# Replacing residues in a minibinder against a Prevotellaceae protein

Our target was a conserved domain protein from Prevotellaceae.

Target sequence: MTYDQQILSILTSVGDKGISVMQVSKHVYNMNLSFFYTPDLNEIRAYVQQYLLKNSKSPQSLIESTGRRGYYRLNTQNNPDARQLMLEFGSSL

Starting binder: SEQERRDRASNRALLGFAPYMARRVRANGGEYSPEMKREIKRFAAAHGMLVVVVLEQIRKALQ

Computed backbone of the complex, before any changes:
């Protein structure tokens, strides 16, 4: 998956309680870790923060702040694509 | 710190678990058995990881 897809899968997995920028970044880091390559967590955190801010700018955006500083969730209340993502990335195990 | 040591140990465990599970998935025709699903959930819970993180590492090991 791309970083964007990984971020969205993480948001889908945690649901309405949301998740912090740092916690998302740690999960993306662990998704990309390998024996031969250790990702740069600072680069990942910068990417994640920019992605979340860019995609949470309006009440109709895909992503919304939970009201707690630095915490984000999918905007399933106001965005139909966010609701569709819950179907696509929801856990099937 | 102790948390940093736990995180490093969990990362090492994930890098071993994912190829191991990938071998079992291949041996099972590319499908997850009910026991494999339980093992994945137990691993995620034991290491404070989301299941989707473990699944992504298994998917990469299958490539």
């Amino acid at each position: 998956m791309t970083y964007d897809q990984q971020i969205l899968s993480i948001l889908t997995s945690v649901g309405d309680k949301g998740i912090s920028v740092m916690q998302v970044s740690k999960h993306v880091y662990n998704m990309n870790l390998s024996f031969f390559y250790t990702p740069d967590l600072n680069e990942i955190r910068a990417y994640v923060q920019q992605y979340l801010l860019k995609n949470s700018k309006s009440p109709q955006s895909l992503i919304e702040s939970t009201g707690r500083r630095g915490y984000y969730r999918l905007n399933t209340q106001n965005n139909p694509d966010a609701r569709q993502l819950m179907l696509e990335f929801g856990s099937s195990l | 710190s102790e948390q940093e040591r736990r995180d490093r140990a969990s990362n090492r465990a994930l890098l071993g678990f994912a190829p191991y599970m990938a071998r079992r998935v291949r041996a099972n025709g590319g499908e997850y058995s009910p026991e494999m699903k339980r093992e994945i959930k137990r691993f995620a819970a034991a290491h404070g990881m989301l299941v989707v993180v473990v699944l992504e590492q298994i998917r990469k090991a299958l490539q």

Every structure here was modelled, so take each effect on binding as a prediction rather than a measurement.

## Round 1: Leu15→Lys

Let's begin in the binder's first helix, where Leu15 rested against the target's loop residues Leu33, Ser34 and Phe35. The replacement Leu15→Lys was computed to be highly unfavorable, and the starting design stayed in place.

The variant could not be placed on the target with confidence, which left no new contacts to read. Most likely, a charged amine was a poor substitute for hydrocarbon beside two oily target side chains.

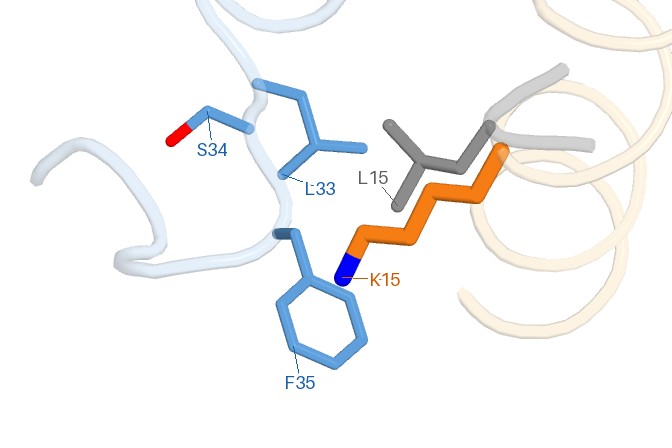
Leu15→Lys beside target Leu33, Ser34 and Phe35, with the old side chain gray, the new one orange and the target's residues blue. The close-ups each come from a single predicted structure, whose polar contacts are dashed; a bond that most other predictions lack is treated as absent in the text.

## Round 2: Asp7→Arg

Earlier in the same helix, Asp7 only grazed the target's Lys26, and Asp7→Arg reversed its charge. By the score, the variant was about level with the starting design, and it was not adopted.

The arginine put a positive charge near that of Lys26. You might have expected a penalty, but such a peripheral pair was probably screened by water and free to move apart.

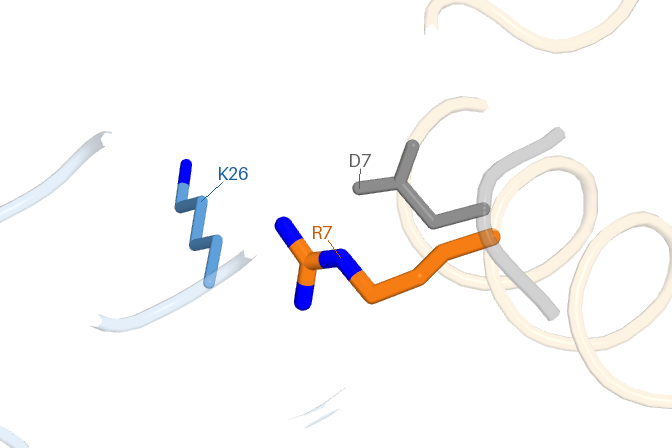
Asp7→Arg with the target's Lys26.

## Round 3: Asn11→Leu

Asn11, also in the binder's first helix, lay against target Leu33. Asn11→Leu exchanged its amide for a hydrocarbon of similar size. This was inferior to the starting design by the score and was dropped.

The leucine touched both Asn30 and Leu33 of the target, and binder Arg59 picked up a contact with target Met1. So extra contacts were no guarantee of progress. Perhaps a spot beside Asn30 suited a polar group better.

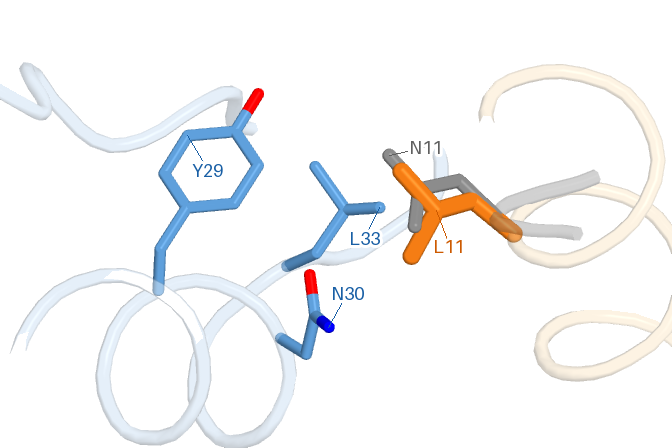
Asn11→Leu near target Tyr29, Asn30 and Leu33.

## Round 4: Leu55→Met

Now to the binder's third helix, where Leu55 leaned on Leu93, the last residue of the target chain. Leu55→Met was computed to be favorable, and this variant became the best design so far.

The methionine met the same partner, so the contacts alone did not explain the gain. Its unbranched, more flexible side chain may have settled more comfortably against Leu93.

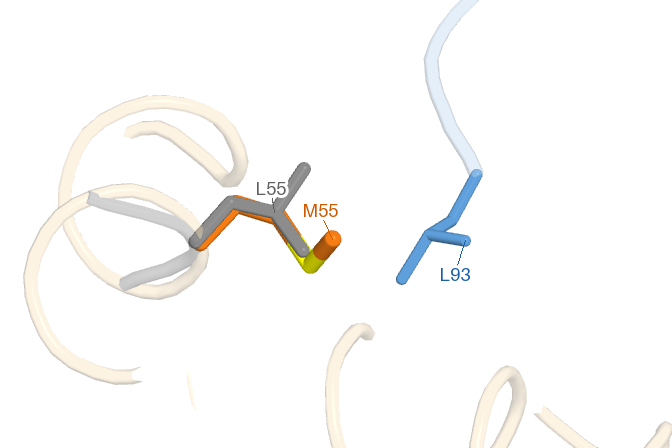
Leu55→Met alongside target Leu93.

## Round 5: Val53→Leu

With Met55 in place, Val53→Leu added one carbon to a third-helix residue that sat against the target's His27, Asn30 and Met31. The result was far inferior by the score, and valine stayed.

No reliable arrangement of the complex emerged. Valine to leucine sounds conservative, but leucine reaches farther from the backbone, and the target helix plausibly left no room for it.

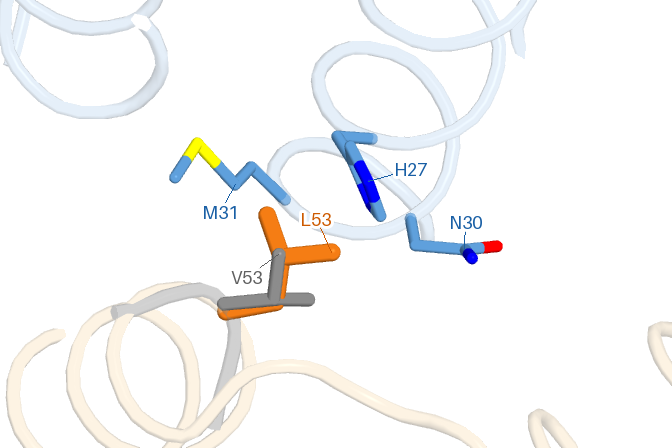
Val53→Leu, laid onto the earlier design's pose, with target His27, Asn30 and Met31.

## Round 6: Val52→Asn

Next door, binder Val52 touched the target's Ser13 and Met31. Val52→Asn made that position polar. Compared with the best design so far, it was computed to be unfavorable and was set aside.

The asparagine formed a hydrogen bond to the backbone of target Ser9 but gave up the valine's packing, and binder Lys60 lost its hydrogen bond to target Asn32. The new bond apparently did not repay the loss of a snug nonpolar fit.

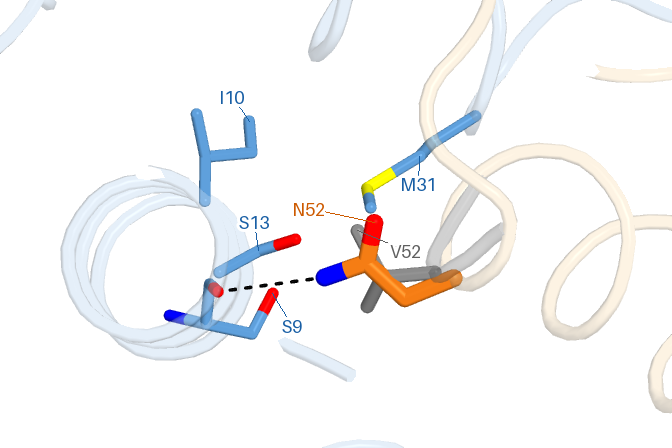
Val52→Asn among target Ser9, Ile10, Ser13 and Met31.

## Round 7: Glu56→Ser

One turn along the third helix, Glu56 hydrogen-bonded to the backbone of target Met1 and lay against both Met1 and Met31. Glu56→Ser shortened it considerably. By the score this was far inferior, so glutamate remained.

Serine kept only the Met31 contact. Binder Lys60 lost its bond to target Asn32, while binder Asp7 gained a salt bridge with target Lys26. The likely problem was reach, since serine could not span the gap to Met1.

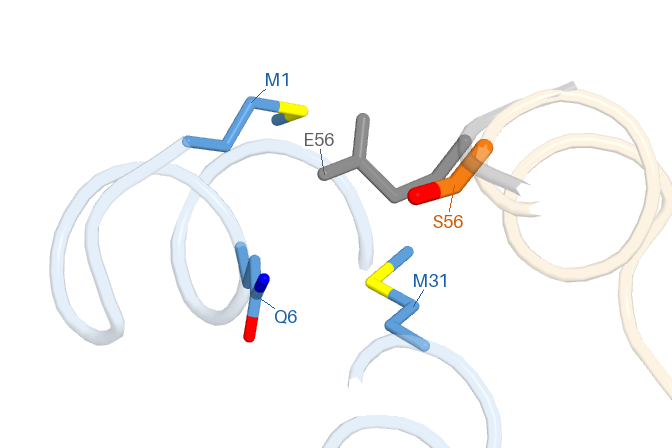
Glu56→Ser with target Met1, Gln6 and Met31.

## Round 8: Leu14→His

Back in the first helix, Leu14 made only glancing contact with target Asn30. Leu14→His put a polar ring there. It was computed to be unfavorable and went no further.

The histidine found no stable partner. Binder Glu56 gained a hydrogen bond to target Gln6, but binder Asn11 came away from target Leu33, and binder Gln57 lost its bonds to the target backbone at Met31 and Leu33. Leu14 may therefore have helped by keeping its neighbors in position.

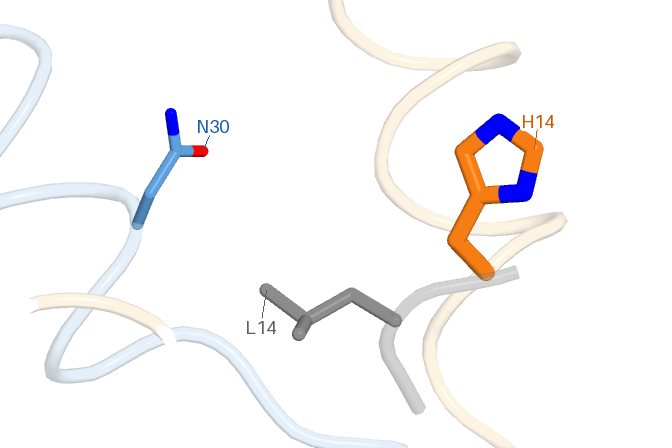
Leu14→His next to target Asn30.

## Round 9: Leu50→Gln

In the loop before the binder's third helix, Leu50 nestled against the target's Val14 and His27. Leu50→Gln introduced an amide. The variant was far inferior to the best design so far by the score and was discarded.

Yet the glutamine kept both partners, and also touched and hydrogen-bonded to target Ser13. Binder Asp7, Leu14 and Val52 gained contacts too. None of that explained the drop, but one possible cost was stripping water from an amide to fit it into a largely nonpolar site.

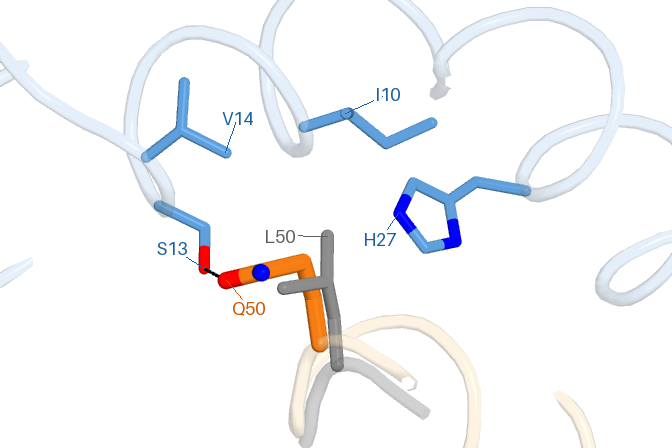
Leu50→Gln among target Ile10, Ser13, Val14 and His27.

## Round 10: Val52→Met

Val52→Met returned to the binder valine that touched target Ser13 and Met31, this time with a longer nonpolar side chain. The replacement was computed to be unfavorable, and valine was retained.

Methionine spread across the target's Ser9, Ile10, Ser13 and Met31, and binder Leu14 settled against target Asn30. However, the hydrogen bonds from binder Glu56 to target Met1 and from binder Lys60 to target Asn32 disappeared. The added bulk may have nudged the third helix out of place.

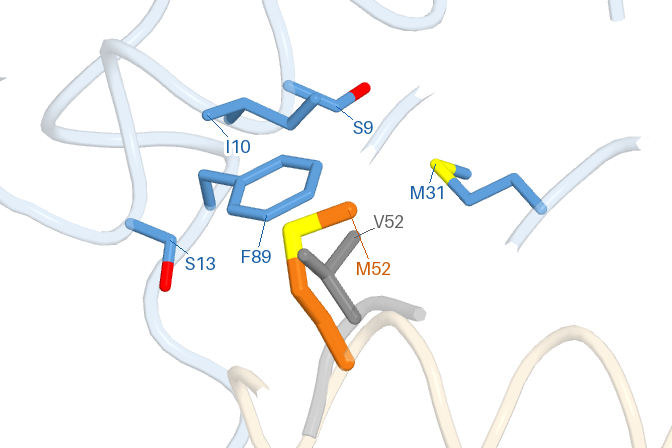
Val52→Met with target Ser9, Ile10, Ser13, Met31 and Phe89.

## Round 11: Gln57→Ser

From the third helix, Gln57 hydrogen-bonded to the target backbone at Asn30, Met31 and Leu33. Gln57→Ser kept the position polar while making it smaller. It proved far inferior by the score and was not kept.

Serine held only the bond to Asn30. Binder Lys60 traded its backbone bond at target Met31 for simple packing, while binder Asp7 and Leu14 gained contacts. A short hydroxyl presumably could not stand in for a long amide that donates and accepts through separate atoms.

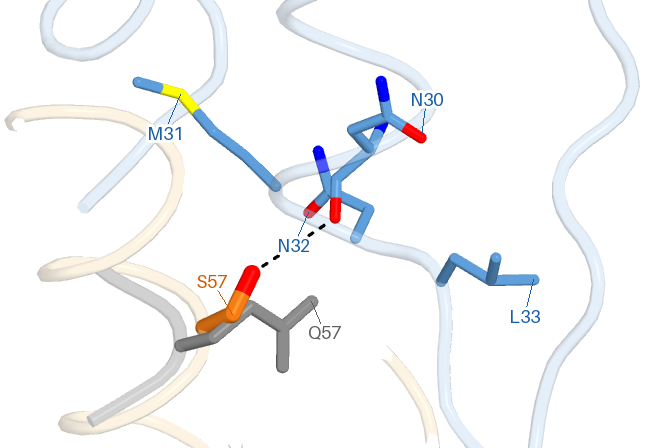
Gln57→Ser facing target Asn30, Met31, Asn32 and Leu33.

## Round 12: Glu56→Lys

Recall that binder Glu56 lay against target Met1 and Met31 and bonded to the Met1 backbone. Glu56→Lys offered a long side chain of opposite charge. This was computed to be strongly unfavorable, leaving the best design so far unchanged.

The modelling gave no trustworthy placement. Lysine's charged amine cannot accept a hydrogen bond, and it may also have been repelled by the target's amino terminus at Met1.

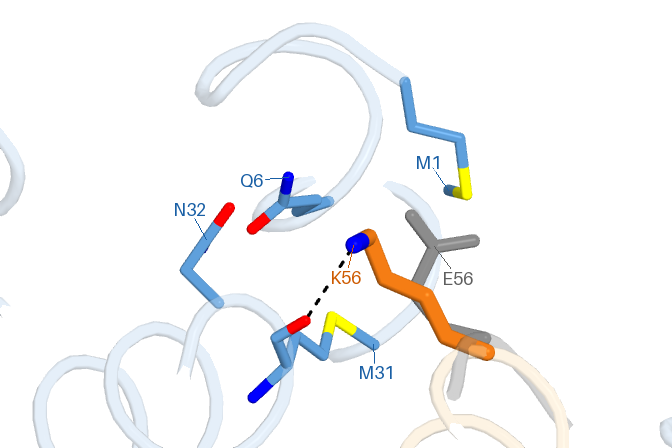
Glu56→Lys near target Met1, Gln6, Met31 and Asn32.

## Round 13: Asn11→Gln

In the first helix, Asn11 still rested on target Leu33. Asn11→Gln retained the amide and extended it by one carbon. The variant was superior by the score and became the best design so far, carrying both Gln11 and Met55.

The glutamine kept the Leu33 contact and added a hydrogen bond to target Asn30. The extra length probably brought the amide within range. Leucine at this position had touched Asn30 as well, but its side chain could offer no such bond.

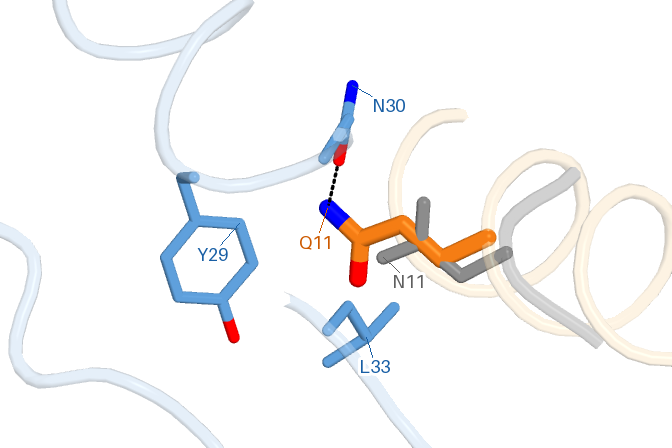
Asn11→Gln beside target Tyr29, Asn30 and Leu33.

## Round 14: Leu50→Thr

In this updated design, the loop residue Leu50 contacted the target's Ile10, Val14 and His27. Leu50→Thr supplied a shorter side chain with a hydroxyl. It was computed to be very unfavorable, and leucine stayed.

No dependable model of the complex resulted. Taken with the glutamine in round 9, this suggested that the patch called for a sizeable, fully nonpolar side chain.

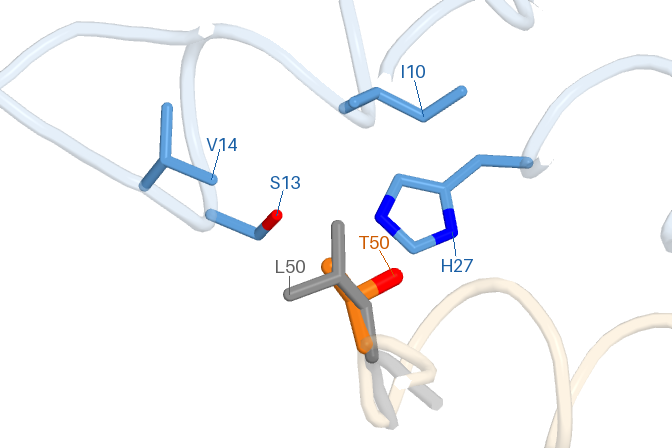
Leu50→Thr with target Ile10, Ser13, Val14 and His27.

## Round 15: Glu56→Tyr

Glu56→Tyr placed an uncharged aromatic residue where the binder's glutamate had touched target Met1 and Met31 and bonded to the Met1 backbone. The effect was computed to be roughly neutral, and the glutamate was kept.

Tyrosine reproduced those contacts, including the hydrogen bond. Binder Gln11 gained a contact with target Tyr29, while binder Val52 lost target Met31 and binder Lys60 lost its bond to target Asn32. Negative charge thus seemed dispensable. What glutamate and tyrosine shared, unlike serine or lysine, was an accepting oxygen on a long side chain.

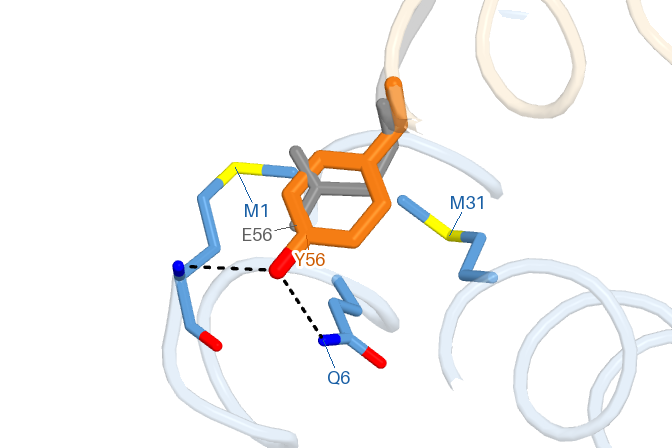
Glu56→Tyr alongside target Met1, Gln6 and Met31.

## Round 16: Lys37→Arg

Over in the binder's second helix, Lys37 lay against target Leu93. Lys37→Arg preserved the positive charge. By the score it was about even with the best design so far, and it was not carried forward.

The arginine made no lasting contact, and binder Ile40, Lys41 and Val51 also parted from Leu93. That so much changed at so little cost suggested that these contacts with the target's tail contributed only modestly.

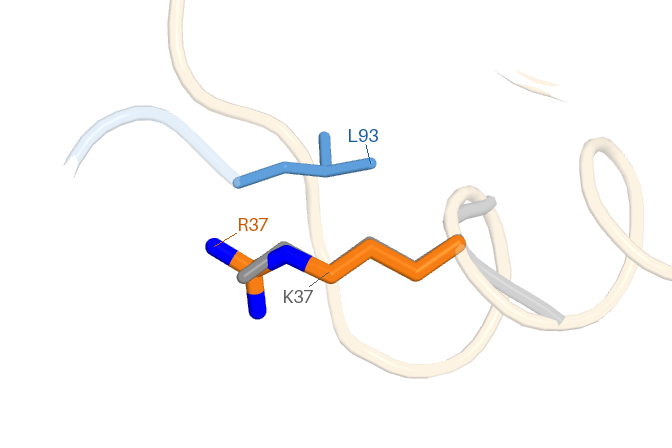
Lys37→Arg and the target's Leu93.

## Round 17: Val53→Leu

Val53→Leu came up again, now in the design containing Gln11. The binder's valine still sat against target His27, Asn30 and Met31. The replacement was computed to be highly unfavorable and was rejected.

As before, the binder had no convincing position on the target. The new hydrogen bond from the first helix evidently did not offset what looked like crowding at the third.

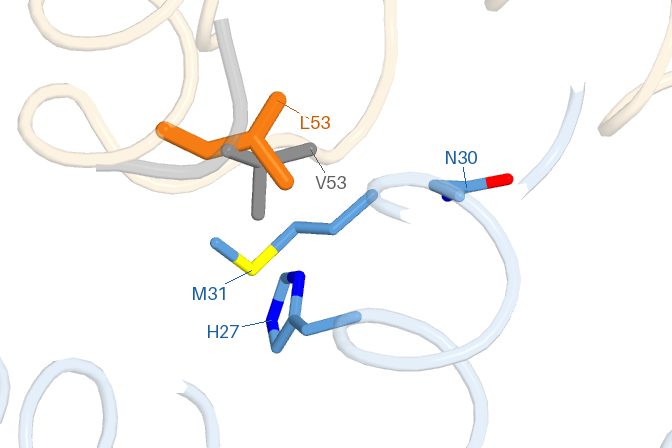
Val53→Leu beside target His27, Asn30 and Met31.

## Round 18: Leu14→Tyr

Leu14→Tyr brought a large ring to the first-helix position that just brushed target Asn30. The score placed this variant as far inferior, so leucine remained.

Tyrosine lay against Asn30 and hydrogen-bonded to its backbone, while binder Leu50 lost touch with target Ile10. The ring may have tilted the binder away from that nonpolar patch, although the contacts hardly accounted for so large a drop.

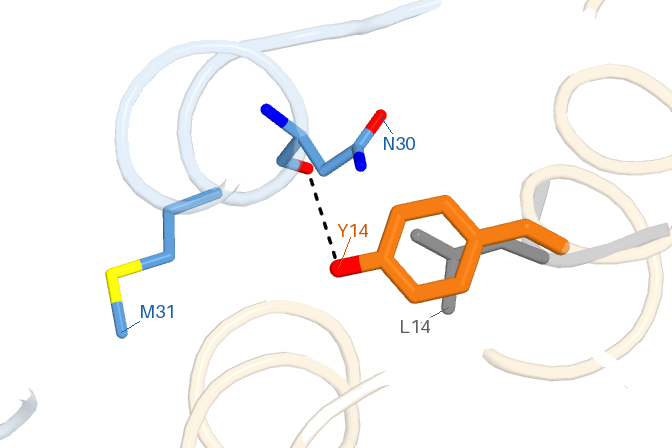
Leu14→Tyr near target Asn30 and Met31.

## Round 19: Val53→Ser

Val53→Ser put a smaller, polar residue where the binder's valine met target His27, Asn30 and Met31. This was inferior by the score, though less severely than leucine had been, and valine was kept.

Serine touched only Met31, and binder Gln11 gained a contact with target Tyr29. It seemed that serine underfilled a space that leucine overfilled.

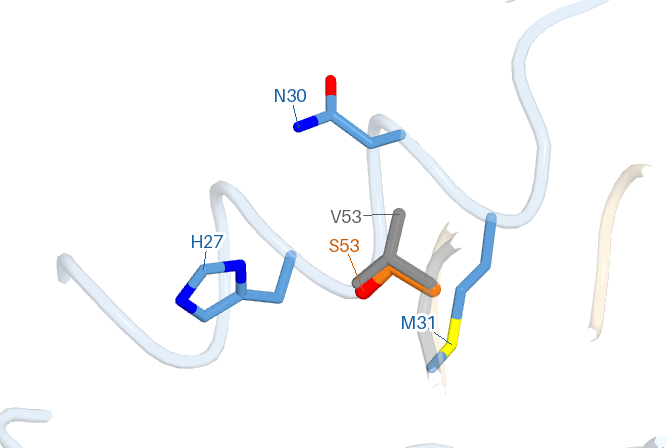
Val53→Ser with target His27, Asn30 and Met31.

## What the predictions favored

The best design overall carried Asn11→Gln + Leu55→Met, each computed to be favorable in its own round. It was far superior to the starting design by the score, and its interface was predicted with confidence.

Final binder: SEQERRDRASQRALLGFAPYMARRVRANGGEYSPEMKREIKRFAAAHGMLVVVVMEQIRKALQ

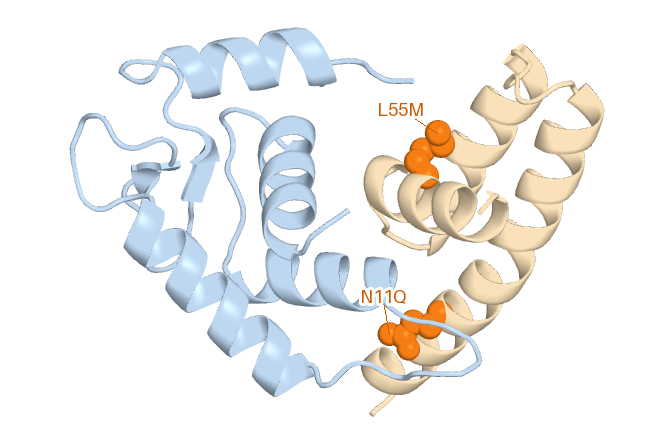
The whole final complex, with the target pale blue, the binder pale orange and the side chains of Gln11 and Met55 as orange spheres.

So what did this target want from a binder? First, the predictions favored well-fitted nonpolar side chains: binder Leu15 on the target loop around Leu33, and binder Leu50 on target Ile10, Val14 and His27. At binder positions 52 and 53, both against target Met31, compact valines outperformed the larger and the polar alternatives tried.

Second, they favored hydrogen-bonding side chains with enough reach. Binder Gln57 engaged the target backbone at Asn30, Met31 and Leu33, binder Gln11 reached target Asn30, and either glutamate or tyrosine at position 56 reached target Met1. Near target Leu93, methionine was preferred to leucine at binder position 55, while arginine at position 37, as at the peripheral position 7, made little difference.

Finally, they argued against lysine at binder positions 15 and 56, polar residues at 50, serine at 56 and 57, and aromatic rings at 14. Several of those variants gained contacts and still fell behind, so a new contact was best judged alongside whatever it displaced.